# A nanobody against an Imm8 family immunity protein

Target, an Imm8 family immunity protein from Pectinatus frisingensis: MYEFKRIEAINNTFESWGEEYDDFGISIEVAVGPEGERREEFFTFSVTSPKRLECLLQRNSVELGRGLIIMRDYNYEIVKTKIVALINSLNGENWNELSMKIAKYARWEYDD

Starting nanobody: EVQLVESGGGLVQAGGSLRLSCVASGISLAFFNIAWYRQPPGNERDWVATIMPRRTIYADSVKGRFTVSRDNAKNTLYLQMNSLEPEDTATYYCWDQFRGIWGQGTLVTVSS

Co-folded model of the target and the binder:
């Protein structure tokens, strides 16, 4: 059992910080923890448009896609819904199992 | 492997100046948004400034006192801090907006 503690785009003033709706690259930090506990762990997704991904690949011909969410036009609520649906689709016998499964899709704060 | 390493922190008197560096490896600073954040003792991280390919934006609290620049040949981001105040005391981090990668931080202490 788990609950979302916080889902947050670190730069939530998207338009005012120089990103464009169809050309962007940002990260979303997700805090998840066992239900009813203060404990939380952080997972990070990278969200990018095809235009920004093209720019990344101009510098590096190959990129690994762990934690990568791709969408044409940025919409926070759509990204949030996608992340929630993903995490809700995961199963575990305990928090440690669930957190390890989440880490397969996102960069986990303890993942070094 | 992407790494960000800050340096240049230290103790400074109010009204003084410091220049912080953030050296990047595994990414090109020329094409992506990189930010400076700071975390005062016992407080949450606060946004300071973001450097983008075409512009730089600053938090209101540091406008006119702090300047961000980059040296693309050294893949290094700089934060020039002038007219420092005790309220600027914090650990300063650079942050890759797209990958959600933080540096380890460098401590700045401003004494009154």
């Amino acid at each position: 059992m788990y609950e979302f503690k916080r889902i947050e785009a670190i730069n939530n003033t998207f338009e005012s910080w120089g990103e464009e709706y169809d050309d962007f690259g940002i990260s979303i930090e997700v805090a998840v923890g066992p239900e009813g506990e203060r404990r939380e762990e952080f997972f990070t997704f990278s969200v990018t448009s095809p235009k920004r991904l093209e720019c990344l690949l101009q510098r590096n011909s190959v990129e690994l896609g762990r934690g990568l969410i791709i969408m044409r036009d940025y919409n926070y609520e759509i990204v949030k819904t996608k992340i929630v649906a993903l995490i809700n689709s995961l199963n575990g016998e305990n928090w440690n199992e669930l957190s390890m499964k989440i880490a397969k899709y996102a960069r986990w704060e303890y993942d070094d | 492997e992407v790494q960000l390493v800050e340096s240049g922190g230290g103790l400074v008197q109010a009204g003084g100046s410091l220049r912080l560096s953030c050296v990047a490896s595994g990414i090109s600073l020329a094409f992506f948004n990189i930010a400076w954040y700071r975390q005062p003792p016992g407080n949450e991280r606060d946004w300071v400034a973001t450097i983008m390919p075409r512009r730089t934006i600053y938090a209101d609290s540091v406008k006119g006192r702090f300047t961000v620049s980059r040296d693309n040949a050294k893949n290094t981001l700089y934060l020039q801090m002038n007219s420092l105040e005790p309220e600027d005391t914090a650990t300063y981090y650079c942050w890759d907006q797209f990958r959600g990668i933080w540096g380890q931080g460098t401590l700045v202490t401003v004494s009154s």

Numbering is sequential along each chain, with no antibody scheme. All structures and binding effects here are computed, and none is measured.

In the starting model, the binder's CDR3 lies across the target's strands at G25, I26, S27, S46, T48 and L68. CDR1 meets the target's helical R52 and L56 and its loop residue E19, while CDR2 rests against target W17. Each trial is compared with the working design, the best so far.

## CDR3 and CDR2 at the strands and W17

Trial 1 swaps R to Y at position 55 and Q to Y at position 97. Binder R55 grazes target W17 and G18, while Q97 hydrogen-bonds to target E19, G25 and S27 and rests on I26. Applied to this binder, the pair yields a looser predicted binder. No reliable pose emerges. A tyrosine ring may not fit glutamine's hydrogen-bond network, though either swap could be responsible.

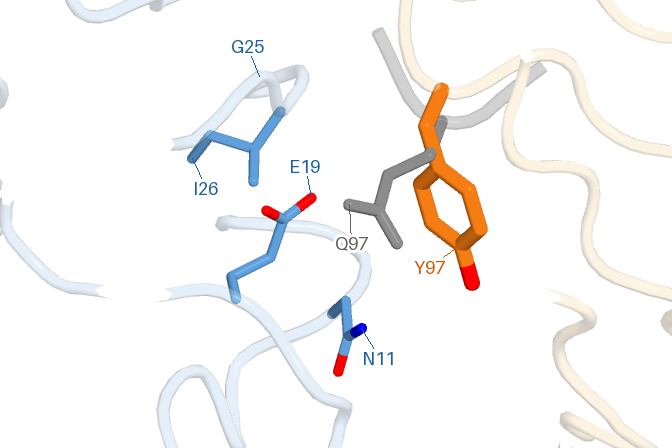
Q to Y at position 97, overlaid on the earlier pose, with the old side chain gray, the new one orange and target N11, E19, G25 and I26 blue. Throughout, dashed lines are the polar contacts of just the one model drawn; some don't hold up in repeat predictions, and the text doesn't count them.

Trial 2 swaps M to L at position 52 and F to T at position 98. Binder M52 lies against target W17 and G18, and F98 covers target G25, S46, T48 and L68. Predicted binding suffers, and the model cannot place the variant with confidence. Threonine probably covers too little of the strand surface, but the leucine may contribute.

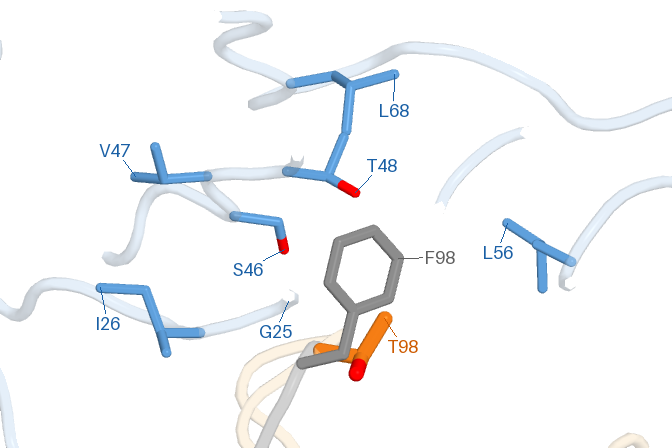
F to T at position 98, overlaid on the earlier pose near target G25, S46, T48 and L68.

Trial 3 swaps R to I at position 99 and I to Q at position 101. The backbone of binder R99 hydrogen-bonds to target R107, which I101 only brushes. After these swaps, the binder is expected to hold the target more loosely than the working design does. Its pose is uncertain, and the old contacts do not explain the loss.

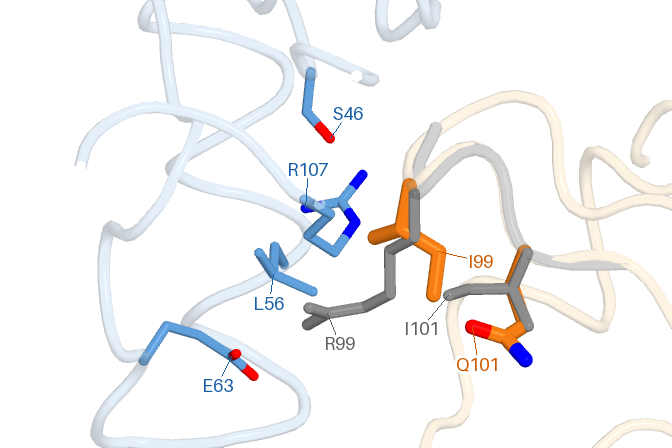
R to I at position 99 and I to Q at position 101, overlaid on the earlier pose near target S46, E63 and R107.

Trial 4 swaps only F to Y at position 98, adding a hydroxyl to the ring that covers the target's strands. The mutant should bind less avidly than the working design. No dependable pose results. The likely reading is that this patch lacks room or a hydrogen-bond partner for the hydroxyl. The starting sequence remains the working design.

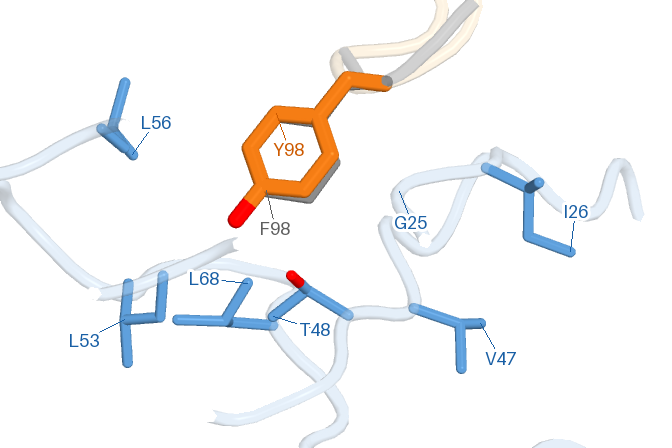
F to Y at position 98, overlaid on the earlier pose near target G25, T48, L56 and L68.

## CDR1 at the helix, CDR3 at the strands

Trial 5 swaps F to V at position 31, where the CDR1 phenylalanine has no lasting contact with the target. This yields a tighter predicted binder and becomes the working design. V31 nestles against target R52, C55 and L56, and its backbone hydrogen-bonds to R52. Binder A30 now reaches target R59, and binder A35 and T50 reach target W17, although M52 leaves target G18 and Q97 loses its bond to target E19. The compact side chain probably lets the loop settle against the helix.

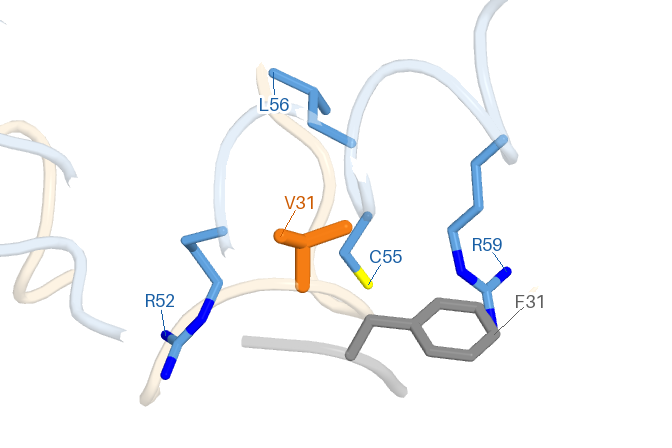
F to V at position 31, beside target R52, C55, L56 and R59.

Trial 6 swaps F to V at position 98, replacing the ring that lies on target G25, S46, T48 and L68. Computed binding suffers badly, and no trustworthy pose is found. Valine is nonpolar too, so the position seems to need the reach and flat face of the ring as well.

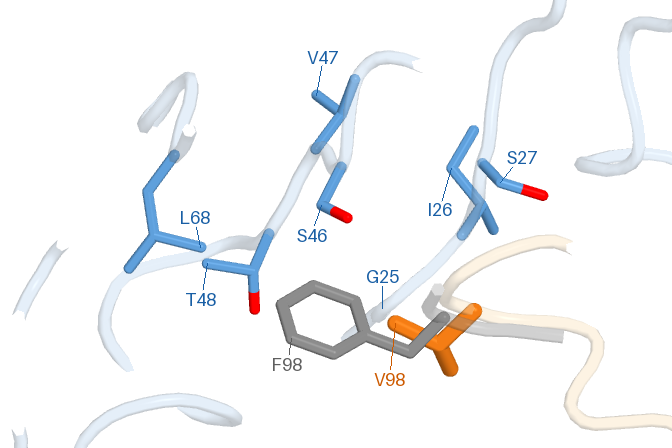
F to V at position 98, overlaid on the earlier pose near target G25, S46, T48 and L68.

Trial 7 swaps A to G at position 30 and R to W at position 99. Binder A30 rests on target R59, and R99 hydrogen-bonds to target R66 and R107. Afterward the binder is predicted to hold on more tightly, and both swaps are kept. W99 retains the backbone bond to target R107 and also lies against that residue, while G30 only skims target R59.

In CDR1, binder S28, L29 and N33 gain hydrogen bonds to target N60, R59 and W17, respectively. Binder T50 loses its bond to target W17, and contacts with target T13 disappear. An indole suits an arginine neighbor, and glycine may let CDR1 adjust, but the two effects cannot be separated.

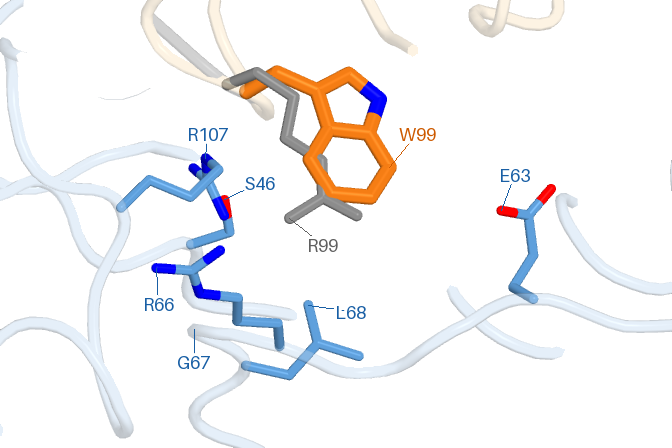
R to W at position 99, beside target R66, L68 and R107.

## Around target W17 and the adjoining strands

Trial 8 swaps T to Y at position 50 and M to L at position 52, two CDR2 residues that lean on target W17. The mutant should bind far less avidly than the working design. Both new side chains still touch W17, and binder G100 gains a backbone bond to target R107, but binder A35 leaves W17 and V31 stops packing against target R52. Added bulk or branching around the tryptophan may shift the binder out of place.

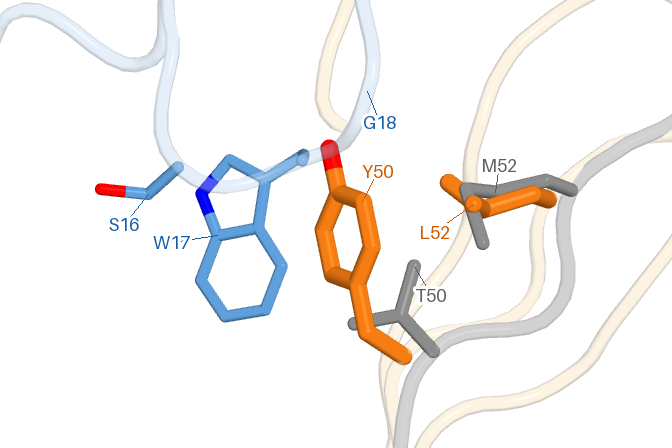
T to Y at position 50 and M to L at position 52, beside target S16, W17 and G18.

Trial 9 swaps N to H at position 33 and F to N at position 98. Binder N33 hydrogen-bonds to target E19 and the W17 backbone, while F98 covers the strands. The pair yields a much looser predicted binder, with no settled pose. A small amide is plausibly a poor substitute for the ring, and histidine may also disturb the bonds at position 33.

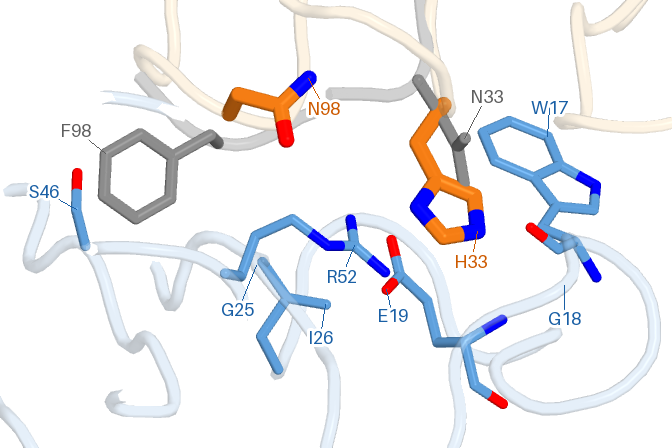
N to H at position 33 and F to N at position 98, overlaid on the earlier pose near target W17, E19, G25 and S46.

Trial 10 swaps W to F at position 95 and G to V at position 100. Binder W95 sits against target I10, N11 and W17, and G100 lightly touches target S27 and T44. Modelled binding suffers heavily, and the variant cannot be placed reliably. The smaller ring may leave a gap, or valine may crowd the CDR3 loop.

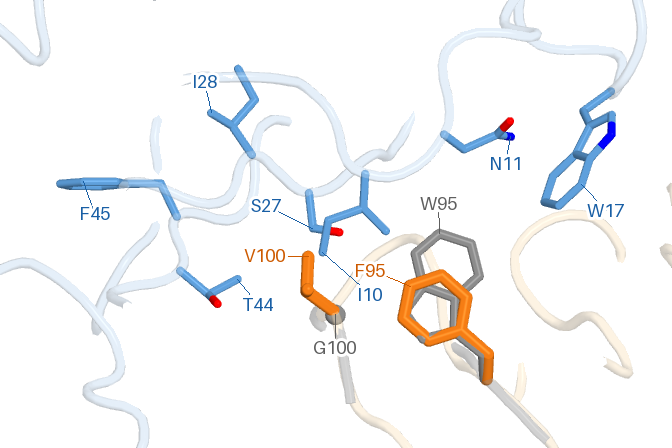
W to F at position 95 and G to V at position 100, overlaid on the earlier pose near target I10, W17, S27 and T44.

Trial 11 swaps R to G at position 55 and G to S at position 100. Binder R55 now hydrogen-bonds to the backbone of target S16, and G100 still grazes target S27 and T44. After these swaps, the binder is expected to hold on more tightly, so both enter the working design. G55 makes no steady contact, and S100 only brushes target I10, S27, T44 and R107. These contacts do not account for the gain.

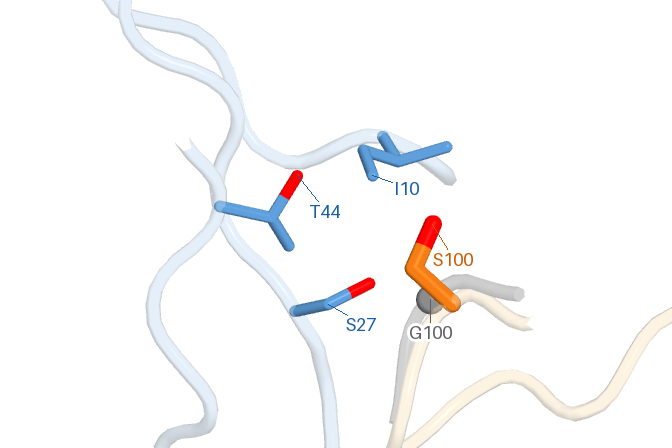
G to S at position 100, beside target I10, S27 and T44.

## Across the helix, strands and W17

Trial 12 swaps F to Y at position 32 and S to A at position 100. Binder F32 fits against target G25, R52 and L56, while S100 has only its glancing contacts. The mutant should bind far less avidly, and its pose is unresolved. Burying a hydroxyl between helix and strand may be costly, although losing the serine could matter too.

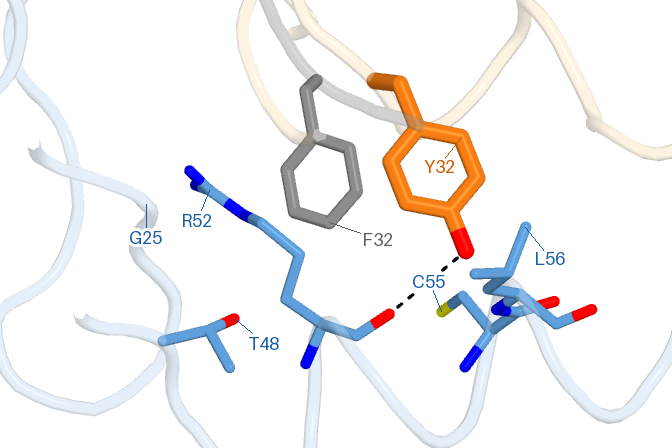
F to Y at position 32, beside target G25, R52 and L56.

Trial 13 swaps N to P at position 33 and I to V at position 57. Binder N33 bonds to target W17 and E19, and I57 rests on W17. Together they yield a much looser predicted binder. P33 touches W17 but makes neither hydrogen bond, V57 scarcely reaches W17, and binder W95 loses target I10. Proline cannot donate hydrogen bonds, a likely cause, but the shorter valine may share the blame.

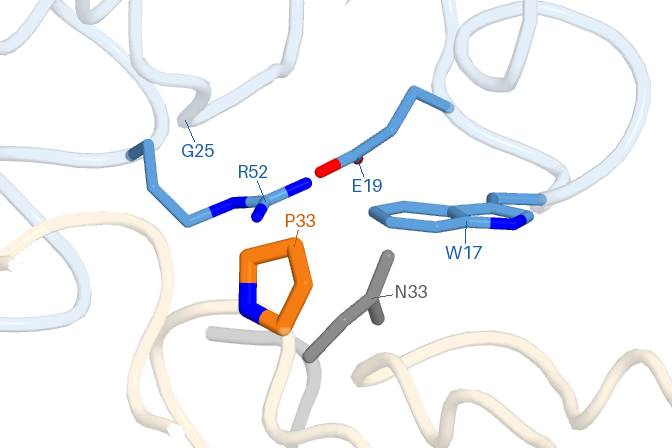
N to P at position 33, beside target W17 and E19.

Trial 14 swaps F to A at position 98, whose ring now spans target G25, I26, S46, V47, T48 and L68. Predicted binding suffers severely, with no convincing pose. A methyl group presumably leaves most of this patch uncovered, in line with the other small replacements here.

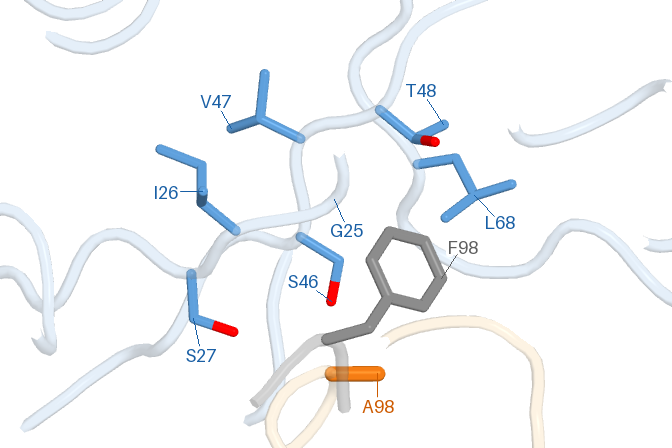
F to A at position 98, overlaid on the earlier pose near target G25, S46, T48 and L68.

Trial 15 swaps L to I at position 29 and V to L at position 31. The backbone of binder L29 bonds to target R59, and V31 sits on target R52, C55 and L56. Afterward the binder is predicted to hold on more loosely than the working design. I29 has no steady contact, and L31 keeps packing against R52 and C55 but loses L56 and the backbone bond to R52. Binder S28 also loses its bond to target N60. Both swaps conserve hydrophobicity, which suggests that shape governs the fit on this helix.

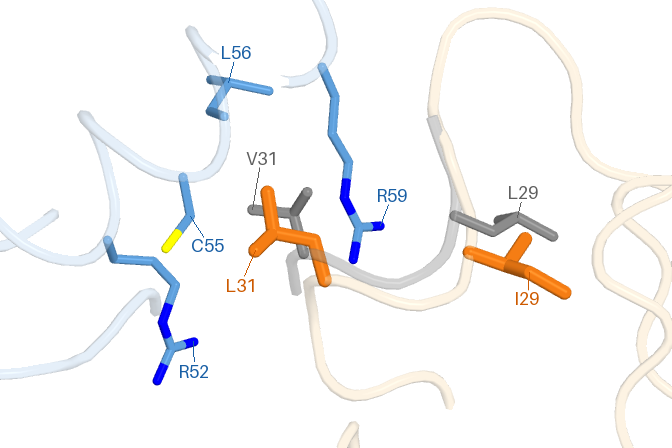
L to I at position 29 and V to L at position 31, beside target R52, C55, L56 and R59.

Trial 16 swaps I to L at position 57, which rests on target W17. The mutant should bind about as well as the working design, which stays unchanged. L57 also lies against W17, so either of these equally sized nonpolar side chains appears to serve.

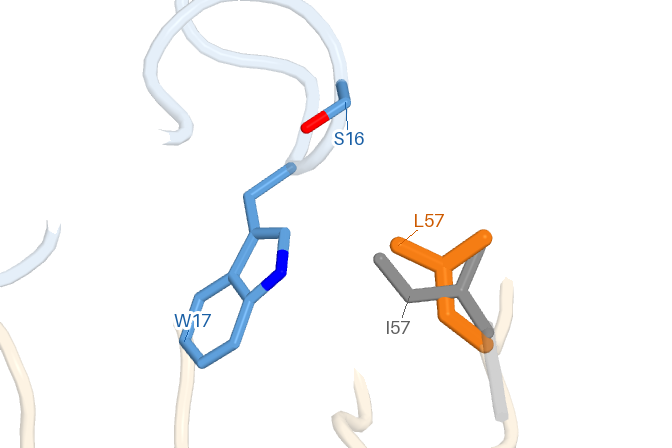
I to L at position 57, beside target S16 and W17.

## The whole interface

The best design overall comes from trial 11: EVQLVESGGGLVQAGGSLRLSCVASGISLGVFNIAWYRQPPGNERDWVATIMPRGTIYADSVKGRFTVSRDNAKNTLYLQMNSLEPEDTATYYCWDQFWSIWGQGTLVTVSS

It carries G30, V31, G55, W99 and S100, and is predicted to bind far better than the start, with moderate confidence in the modelled interface. In this model, binder W99 lies against target L68.

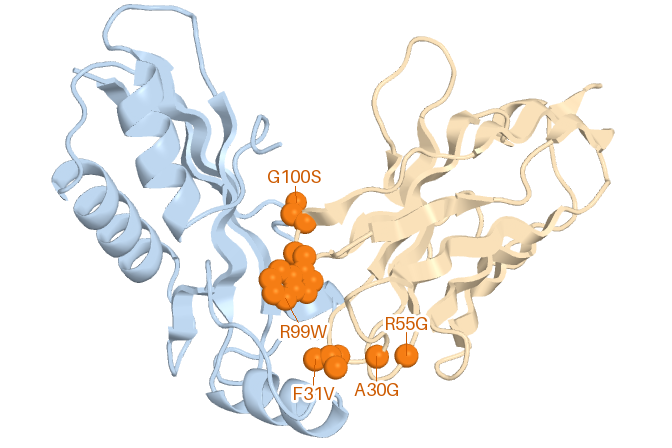
The final complex, with the target pale blue, the binder pale orange and side chains that differ from the start as orange spheres.

On the target's strands, the predictions favor phenylalanine at binder position 98, where tyrosine, valine and alanine each do worse alone. On the helix, they favor a compact valine at position 31.

Most other preferences are less certain because they rest on paired swaps. The predictions favor keeping binder F32 and W95 for aromatic packing, N33 and Q97 for hydrogen bonds, and T50 and M52 around target W17, where position 57 accepts isoleucine or leucine. They also favor binder G30 together with W99, and G55 together with S100. They argue against shrinking or hydroxylating the ring at position 98 and, more tentatively, against a hydroxyl at 32, the loss of hydrogen bonds at 33 and extra bulk beside target W17.